# Designing an antibody Fv against Plasmodium acylphosphatase

Target sequence, Plasmodium acylphosphatase: MHIRPYISSFLLFPQTKLWSNNNFLKGFCNSSKMIYSFDFEVFGKVQGVFFRKYTKLEADKLNIRGYVQNTDRNTVVVRAESNNKESLEQFKNFLTRIGSPSSRIDKCVVTNSQIVDTYSSNDFFIKR

Starting Fv: VH: EVQLVQSGAEVKKPGSSVKVSCKASGGTFSFPEFSWVRQAPGQGLEWMGAIIPYFGYTNYAQKFQGRVTITADESTSTAYMELSSLRSEDTAVYYCARDNFGGPALLYWGQGTLVTVSS VL: NFMLTQPHSVSESPGKTVTISCTRSSGSIDSQYVQWYQQRPGSAPTTVIYENNKRPSGVPDRFSGSIDSSSNSASLTISGLKTEDEADYYCQSYDDTLWAYVFGGGTKLTVL

This is the structural model for those sequences.
Amino acid sequence: MHIRPYISSFLLFPQTKLWSNNNFLKGFCNSSKMIYSFDFEVFGKVQGVFFRKYTKLEADKLNIRGYVQNTDRNTVVVRAESNNKESLEQFKNFLTRIGSPSSRIDKCVVTNSQIVDTYSSNDFFIKR
Amino acid sequence: EVQLVQSGAEVKKPGSSVKVSCKASGGTFSFPEFSWVRQAPGQGLEWMGAIIPYFGYTNYAQKFQGRVTITADESTSTAYMELSSLRSEDTAVYYCARDNFGGPALLYWGQGTLVTVSS
Amino acid sequence: NFMLTQPHSVSESPGKTVTISCTRSSGSIDSQYVQWYQQRPGSAPTTVIYENNKRPSGVPDRFSGSIDSSSNSASLTISGLKTEDEADYYCQSYDDTLWAYVFGGGTKLTVL
Repeated sequence: MHIRPYISSFLLFPQTKLWSNNNFLKGFCNSSKMIYSFDFEVFGKVQGVFFRKYTKLEADKLNIRGYVQNTDRNTVVVRAESNNKESLEQFKNFLTRIGSPSSRIDKCVVTNSQIVDTYSSNDFFIKR
Repeated sequence: EVQLVQSGAEVKKPGSSVKVSCKASGGTFSFPEFSWVRQAPGQGLEWMGAIIPYFGYTNYAQKFQGRVTITADESTSTAYMELSSLRSEDTAVYYCARDNFGGPALLYWGQGTLVTVSS
Repeated sequence: NFMLTQPHSVSESPGKTVTISCTRSSGSIDSQYVQWYQQRPGSAPTTVIYENNKRPSGVPDRFSGSIDSSSNSASLTISGLKTEDEADYYCQSYDDTLWAYVFGGGTKLTVL
């Protein structure tokens, strides 16, 4: 049985966009105020199968802020924000490989990745 | 394959409590949602509440809020529903049910537990 | 916050077709999947239709489900009625704001 660890590969943000080895980013990363923000689009059987409900419950468990929303194209879009890389890696694993019990995830695409100064919301909510 | 086996019938007095068990087999226990649904004699199905053991998430219908407690024991793969301050109108068959097939479909049902509340 | 309304009873002869309606009081019937359960006397409910029109393994294809957006309703259709189909039938939908299951009041089907 091959169980691949997610943590190290999914914690690596695109280095050329978000990370630099110069002193500017070293100073920028000096505090726990560094908030990682990701947008995802999830494809498959993901609407009407409790996917938004389980996504919110998983986000709350991991203390992730953002939202989950059904689209008109039968996909689900997600914003996930946290200062904890390990929590975001676990959340990405949820969106990519686990989902709700009745869902089928065909793919999960990262549509945006950035470092922000403030959270975009106070909680994780289902956006209608 | 998935089976839900409930505890036996009970006779209770008004003002007491009842705790019904639902032992699950043939699948994972922690990740699915388990619901409790009751049916008074000659009446329809009434959703009482649910639990997702993995999240420790519970939700109760407003009618039962404050009287119902739904719990789970992972080590025995057993869900429980406790209803307190029993009244004669709580006489019903109590079912546990579990989804597995897409959204809010209750595809696996226990055999039901008759609870009779008599003075 | 919505109700599902079913007729109290329906009856039909063996070999014929019956349709049981399930009308949603507010919000769209299309917003959530509808399930149908069969309950024979003295037994637990069993699923005959899920996700509007799908049958679990072992349910005969004479059971079918449909949605009518214009009347805001779902229907269970049973063709080639057999005496063993005599049961109570419940529709069910879901309130995704409250995360609560909503059942119709039930329909007693008599096969005579």

The site centres on a target helix carrying Arg52, Lys53, Tyr54, Lys56, Leu57, Glu58 and Lys61. Around it lie the target's Lys45 on a strand, Ile98 on another helix, and loop residues including Phe50, Pro101, Ser102 and Arg128. Numbering runs sequentially along each chain, not by an antibody scheme. All structures here are computed, and the binding outcomes are judged from those models rather than measured.

The starting Fv is the first working design, and each mutant is built from and compared with the working design of the moment.

## The Phe50 loop and the helix at Glu58

Q: What happens when heavy-chain Phe101 changes to Gly and Pro104 to Thr, both in CDR-H3?

A: Predicted binding is stronger, and this mutant becomes the working design. Gly101 keeps the backbone hydrogen bond to target Ser102, which needs no aromatic ring, and Thr104 rests against target Phe50 as proline does. The loop may settle more easily, but these unchanged contacts do not explain the gain.

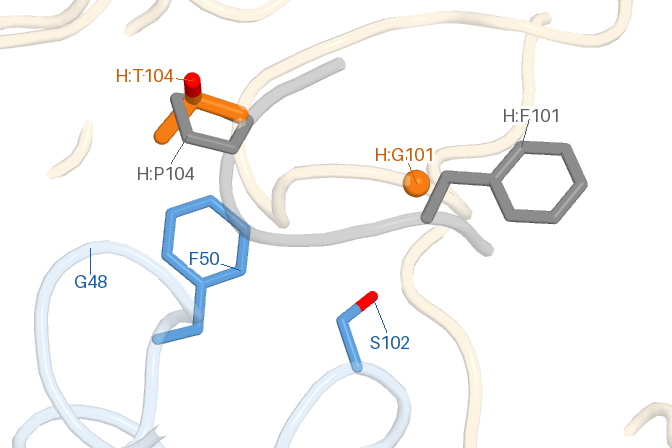
Heavy-chain Phe101 to Gly and Pro104 to Thr, with old side chains gray, new ones orange, and target Gly48, Phe50 and Ser102 blue. Throughout, dashed lines are the polar contacts of just the one model drawn; a bond that most other predictions lack is treated as absent in the text.

Q: How does heavy-chain Phe31 to Arg fare with light-chain Asp30 to Gly and Tyr101 to Trp?

A: The combination is predicted to boost binding, and all three changes carry forward. In CDR-H1, Arg31 gives up much of phenylalanine's packing but still touches target Ile98, keeps the backbone hydrogen bond to target Tyr54, and adds a salt bridge to target Glu58. The larger Trp101 ring in CDR-L3 lies against target Phe50, which tyrosine only grazes, while heavy-chain Thr104 loses that contact. Position 30 makes no lasting contact either way. The salt bridge, the ring or both may be responsible.

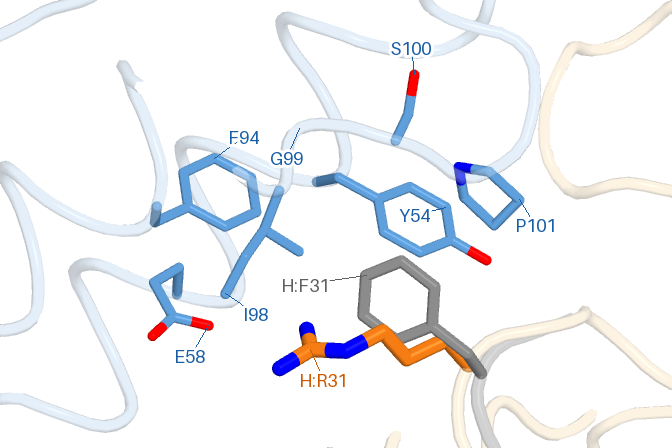
Heavy-chain Phe31 to Arg, with target Tyr54, Glu58, Ile98 and Pro101.

Q: What follows from heavy-chain Arg31 to Met and Gly102 to Ser, plus light-chain Asp96 to Gln?

A: Predicted binding is much weaker. Met31 leans on target Tyr54 but cannot pair with Glu58. In CDR-L3, neutral Gln96 loses aspartate's salt bridges to target Arg52 and Arg128. Ser102 makes the same faint contacts as glycine, so the lost charge pairs are the likelier cause.

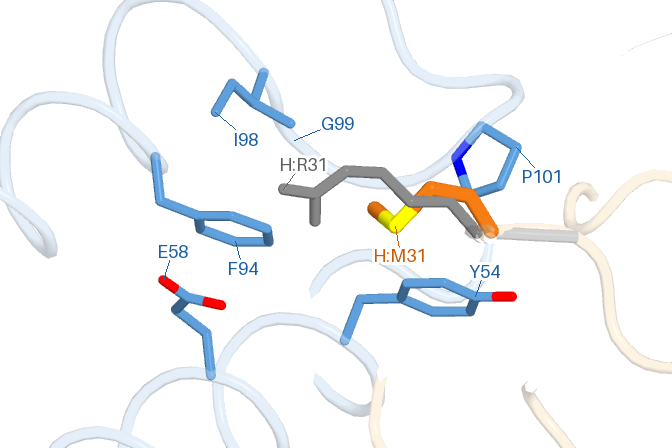
Heavy-chain Arg31 to Met, with target Tyr54, Glu58 and Ile98.

## The heavy-chain loops around target Tyr54

Q: What is the effect of heavy-chain Arg31 to Ile, Pro32 to Tyr and Asp99 to Arg?

A: These changes are predicted to diminish binding greatly. No reliable complex emerges, so the new contacts are unknown. Isoleucine cannot keep the bridge to target Glu58, and Arg99 brings positive charge toward an already basic site, either of which could hurt.

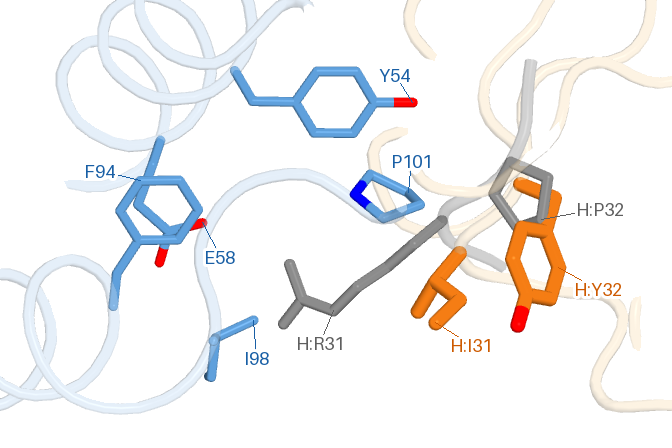
Heavy-chain Arg31 to Ile and Pro32 to Tyr, overlaid on the working design's pose beside target Tyr54, Glu58 and Pro101.

Q: And heavy-chain Ile52 to Trp and Gly102 to Ser, with light-chain Asp96 to Ile?

A: Predicted binding is far weaker, and the antibody's placement is uncertain. Ile52 of CDR-H2 sits against target Tyr54, where tryptophan may be too bulky. Ile96 also lacks the charge that pairs aspartate with the target's arginines.

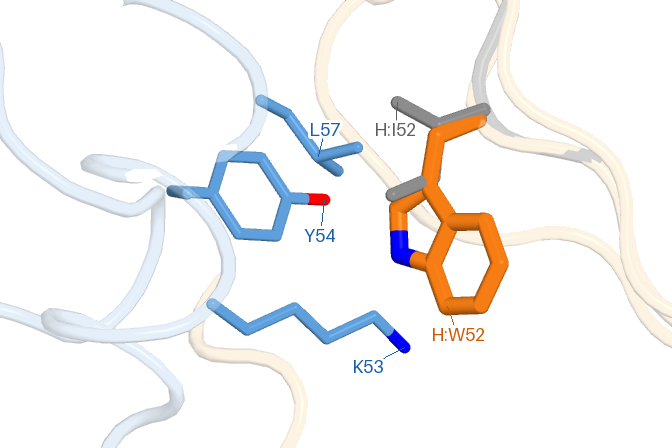
Heavy-chain Ile52 to Trp, overlaid on the working design's pose beside target Lys53, Tyr54 and Leu57.

Q: What do heavy-chain Arg31 to Trp, Tyr54 to Asp and Gly102 to Tyr do together?

A: They are predicted to diminish binding sharply. Heavy-chain Tyr54 normally lies along target Lys61. Aspartate could in principle pair with that lysine, but there is no trustworthy model to show it. Crowding by the new rings or loss of arginine's salt bridge may contribute.

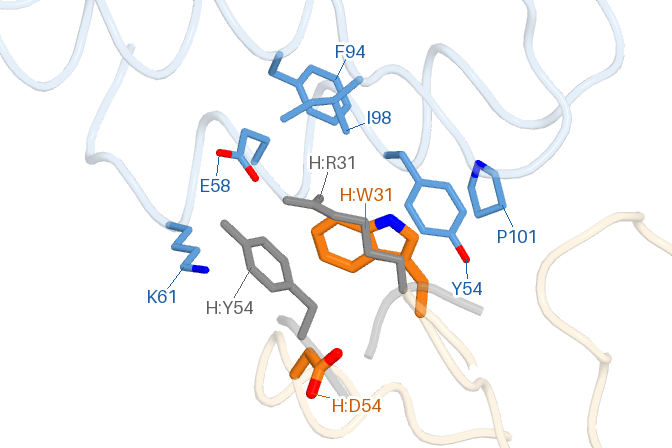
Heavy-chain Arg31 to Trp and Tyr54 to Asp, with target Tyr54, Glu58 and Lys61.

Q: How about heavy-chain Arg31 to Phe, Asp99 to Arg and Thr104 to Ser?

A: Much weaker binding is predicted, with no dependable bound structure. Phe31 is tolerated in the starting Fv, and Thr104 has no stable contact in the working design. Suspicion therefore falls on Arg99, a long, charged side chain near target Phe50, though it is not tested alone.

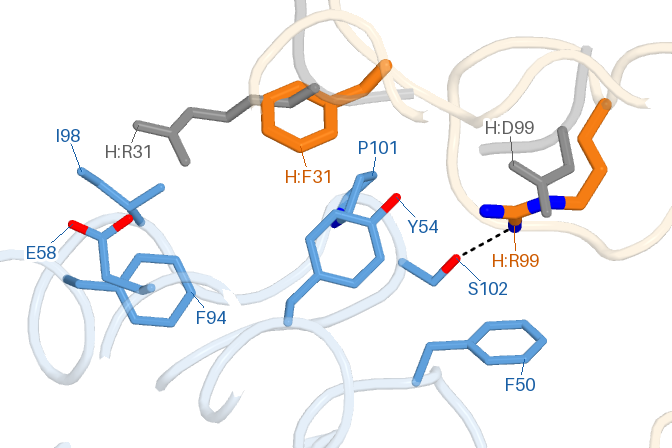
Heavy-chain Arg31 to Phe and Asp99 to Arg, with target Phe50, Tyr54 and Glu58.

Q: What comes of changing heavy-chain Phe55 to Ser and Asp99 to Ser?

A: Predicted binding is far weaker. Phe55 of CDR-H2 covers target Tyr54, Leu57, Glu58 and Lys61, whereas serine scarcely reaches Leu57. Heavy-chain Arg31 also shifts and loses its salt bridge. Position 99 gives up only a glancing contact, so uncovering the helix is probably the main cost.

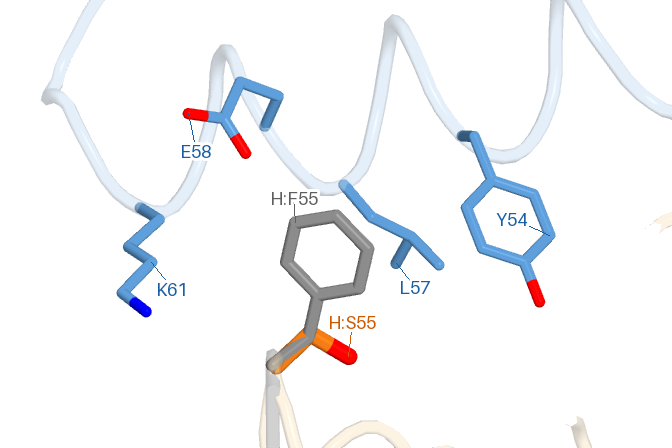
Heavy-chain Phe55 to Ser, with target Tyr54, Leu57, Glu58 and Lys61.

## CDR-H3 and the light chain around target Phe50

Q: How does heavy-chain Gly102 to Leu fare with light-chain Tyr33 to Glu and Tyr94 to Val?

A: The set is predicted to diminish binding greatly. Glu33 of CDR-L1 gains a salt bridge to target Lys45, but Val94, while still touching target Phe50, lacks the hydroxyl to hydrogen-bond with Lys53. Leu102 loses glycine's light contacts with target Gly48, Val49 and Phe50. A new charge pair apparently cannot offset the rest.

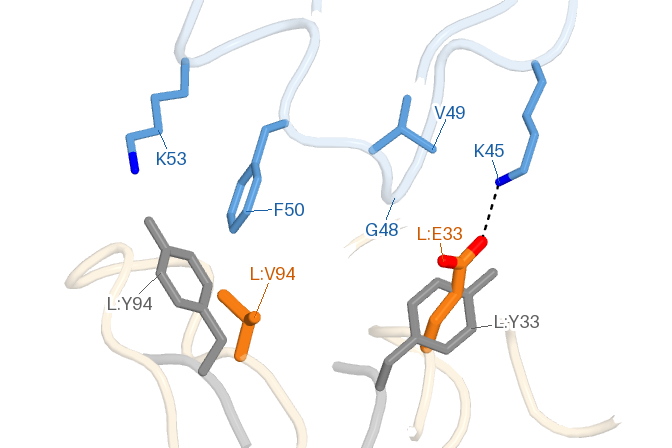
Light-chain Tyr94 to Val and Tyr33 to Glu, with target Lys45, Phe50 and Lys53.

Q: What happens with heavy-chain Phe34 to Tyr and Asp99 to Leu?

A: Predicted binding is about the same, so neither change is kept. Leu99 gives target Phe50 a nonpolar partner where aspartate only brushes it, and new backbone hydrogen bonds appear elsewhere. However, light-chain Trp101 loses its packing against that ring, perhaps cancelling the benefit. Position 34 has no stable target contact before or after.

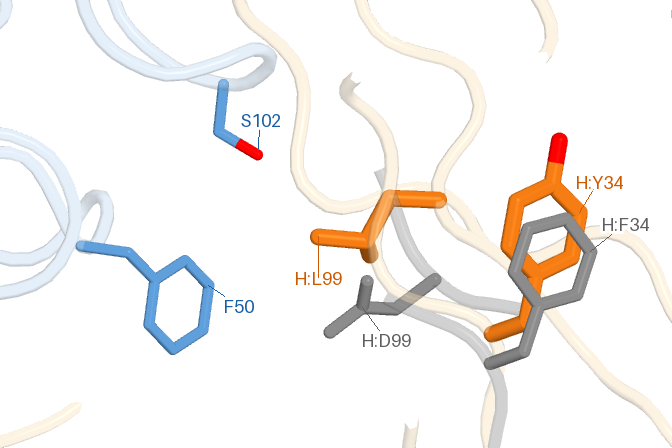
Heavy-chain Asp99 to Leu and Phe34 to Tyr, with target Phe50 and Ser102.

Q: What if heavy-chain Asp99 to Leu comes with heavy-chain Leu107 to Gly and light-chain Thr97 to Ile?

A: Predicted binding is stronger, and this mutant becomes the working design. Leu99 meets target Phe50, this time without displacing light-chain Trp101. Ile97 reaches target Arg128, which threonine does not. Position 107 stays off the target, but glycine may let CDR-H3 relax, since heavy-chain Gly102 and Gly103 gain backbone hydrogen bonds to target Lys45 and Ser102. Given the previous mutant, Leu99 cannot take sole credit.

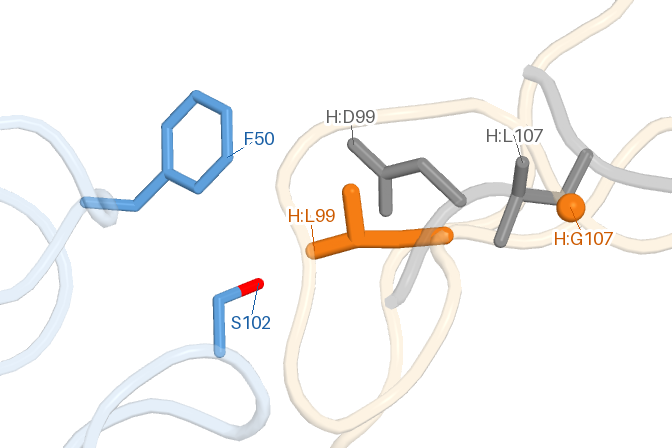
Heavy-chain Asp99 to Leu and Leu107 to Gly, with target Phe50 and Ser102.

## The helix from Lys53 to Lys61

Q: What is the effect of heavy-chain Arg31 to Met and Thr104 to Ser?

A: The pair is predicted to diminish binding. Met31 exchanges the target Glu58 bridge and Ile98 contact for packing against target Tyr54. Ser104, lacking threonine's methyl group, trades contact with target Val49 and Phe50 for a hydrogen bond to the Gly48 backbone. Either exchange could account for the drop.

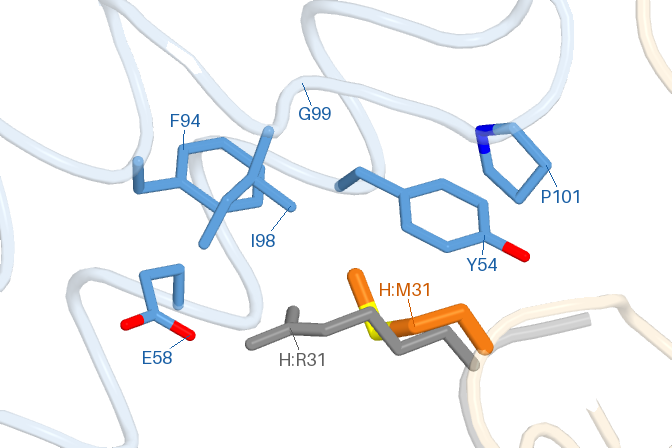
Heavy-chain Arg31 to Met, with target Tyr54, Glu58, Ile98 and Pro101.

Q: What about heavy-chain Tyr54 to Leu and Phe55 to Leu?

A: Predicted binding is weaker. Leu54 makes a backbone hydrogen bond to target Lys61 in place of the ring's packing. Leu55 still covers target Tyr54 and Leu57 but misses Glu58 and Lys61, and heavy-chain Arg31 loses its salt bridge. This surface seems to suit broad rings better than smaller nonpolar groups.

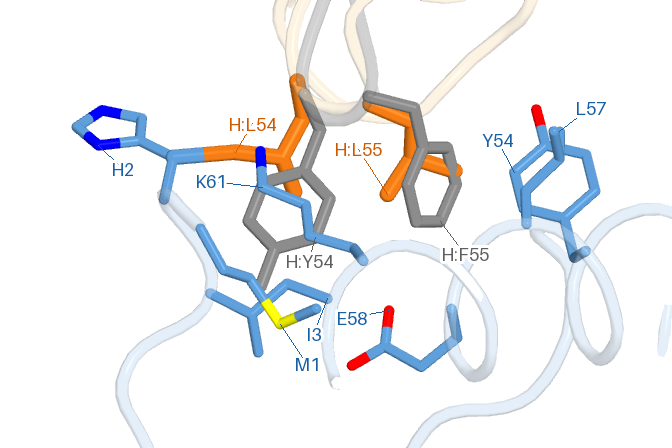
Heavy-chain Phe55 to Leu and Tyr54 to Leu, with target Tyr54, Leu57, Glu58 and Lys61.

Q: What do light-chain Ile97 to Glu, Trp99 to Glu and Trp101 to Tyr do in CDR-L3?

A: Predicted binding is essentially unchanged, and the working design stays. Trp99 spans target Lys53, Lys56, Leu57 and Ile126, while Glu99 touches only Lys53 but forms a salt bridge with it. Glu97 and Tyr101 merely skim target Arg128 and Phe50, respectively. Negative charge near this basic patch may make up for the lost packing.

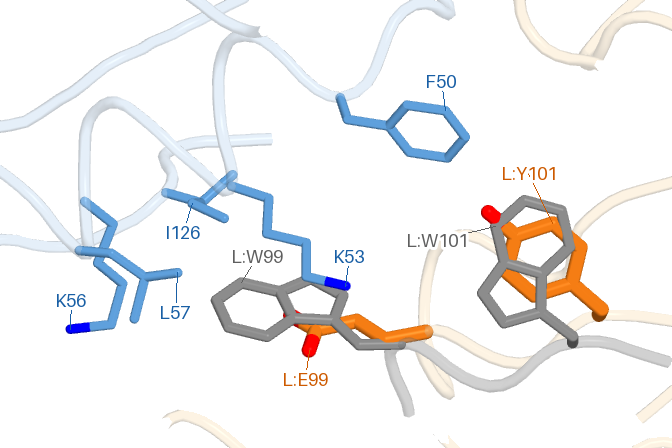
Light-chain Trp99 to Glu and Trp101 to Tyr, with target Phe50, Lys53, Lys56, Leu57 and Ile126.

Q: How does a mutant with heavy-chain Glu33 to Ser and Ile52 to Leu fare?

A: Predicted binding is much weaker, and the complex cannot be modelled with confidence. Glu33 of CDR-H1 forms a salt bridge with target Lys53 that serine cannot replace. That loss is a plausible cause, although leucine's different branching may also fit poorly against target Tyr54.

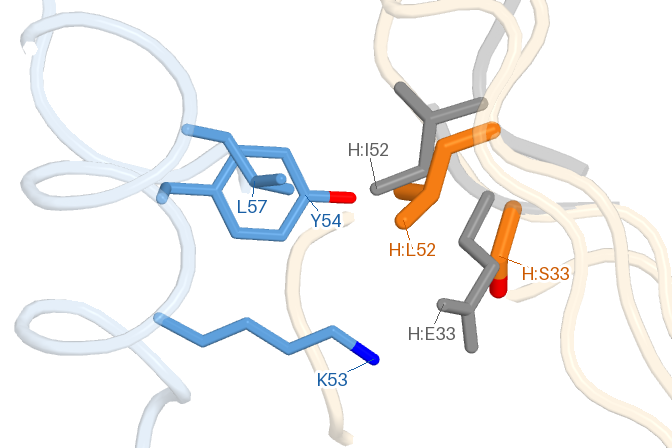
Heavy-chain Ile52 to Leu and Glu33 to Ser, with target Lys53, Tyr54 and Leu57.

## The whole interface

The best design carries heavy-chain Arg31, Leu99, Gly101, Thr104 and Gly107, with light-chain Gly30, Ile97 and Trp101. Its predicted binding is far stronger than that of the starting Fv, and its interface is modelled with confidence.

Final Fv: VH: EVQLVQSGAEVKKPGSSVKVSCKASGGTFSRPEFSWVRQAPGQGLEWMGAIIPYFGYTNYAQKFQGRVTITADESTSTAYMELSSLRSEDTAVYYCARLNGGGTALGYWGQGTLVTVSS VL: NFMLTQPHSVSESPGKTVTISCTRSSGSIGSQYVQWYQQRPGSAPTTVIYENNKRPSGVPDRFSGSIDSSSNSASLTISGLKTEDEADYYCQSYDDILWAWVFGGGTKLTVL

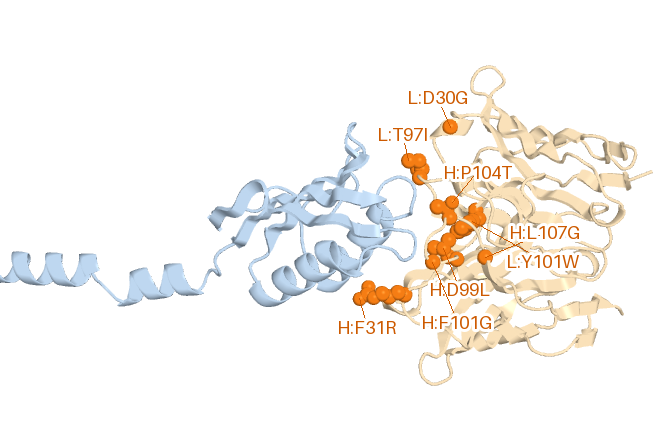
The final complex, with the target pale blue, the binder pale orange, and side chains that differ from the start as orange spheres.

Every mutant combines changes, so preferences at single positions remain inferences. The predictions favor matching the target's charges: heavy-chain Arg31 for Glu58, heavy-chain Glu33 for Lys53, and light-chain Asp96 for Arg52 and Arg128. Over the helix, they favor aromatic rings at heavy-chain 54 and 55 beside a compact Ile52. Target Phe50 is best surrounded by nonpolar surface from heavy-chain Leu99 and Thr104 and light-chain Trp101 and Tyr94, whose hydroxyl also reaches target Lys53. Light-chain 97, 99 and 101 appear more forgiving, with packing exchangeable for a salt bridge.

The predictions argue against neutralizing the paired charges, shrinking the CDR-H2 rings, placing arginine at heavy-chain 99, or adding a side chain at heavy-chain Gly102, where the backbone itself meets the target.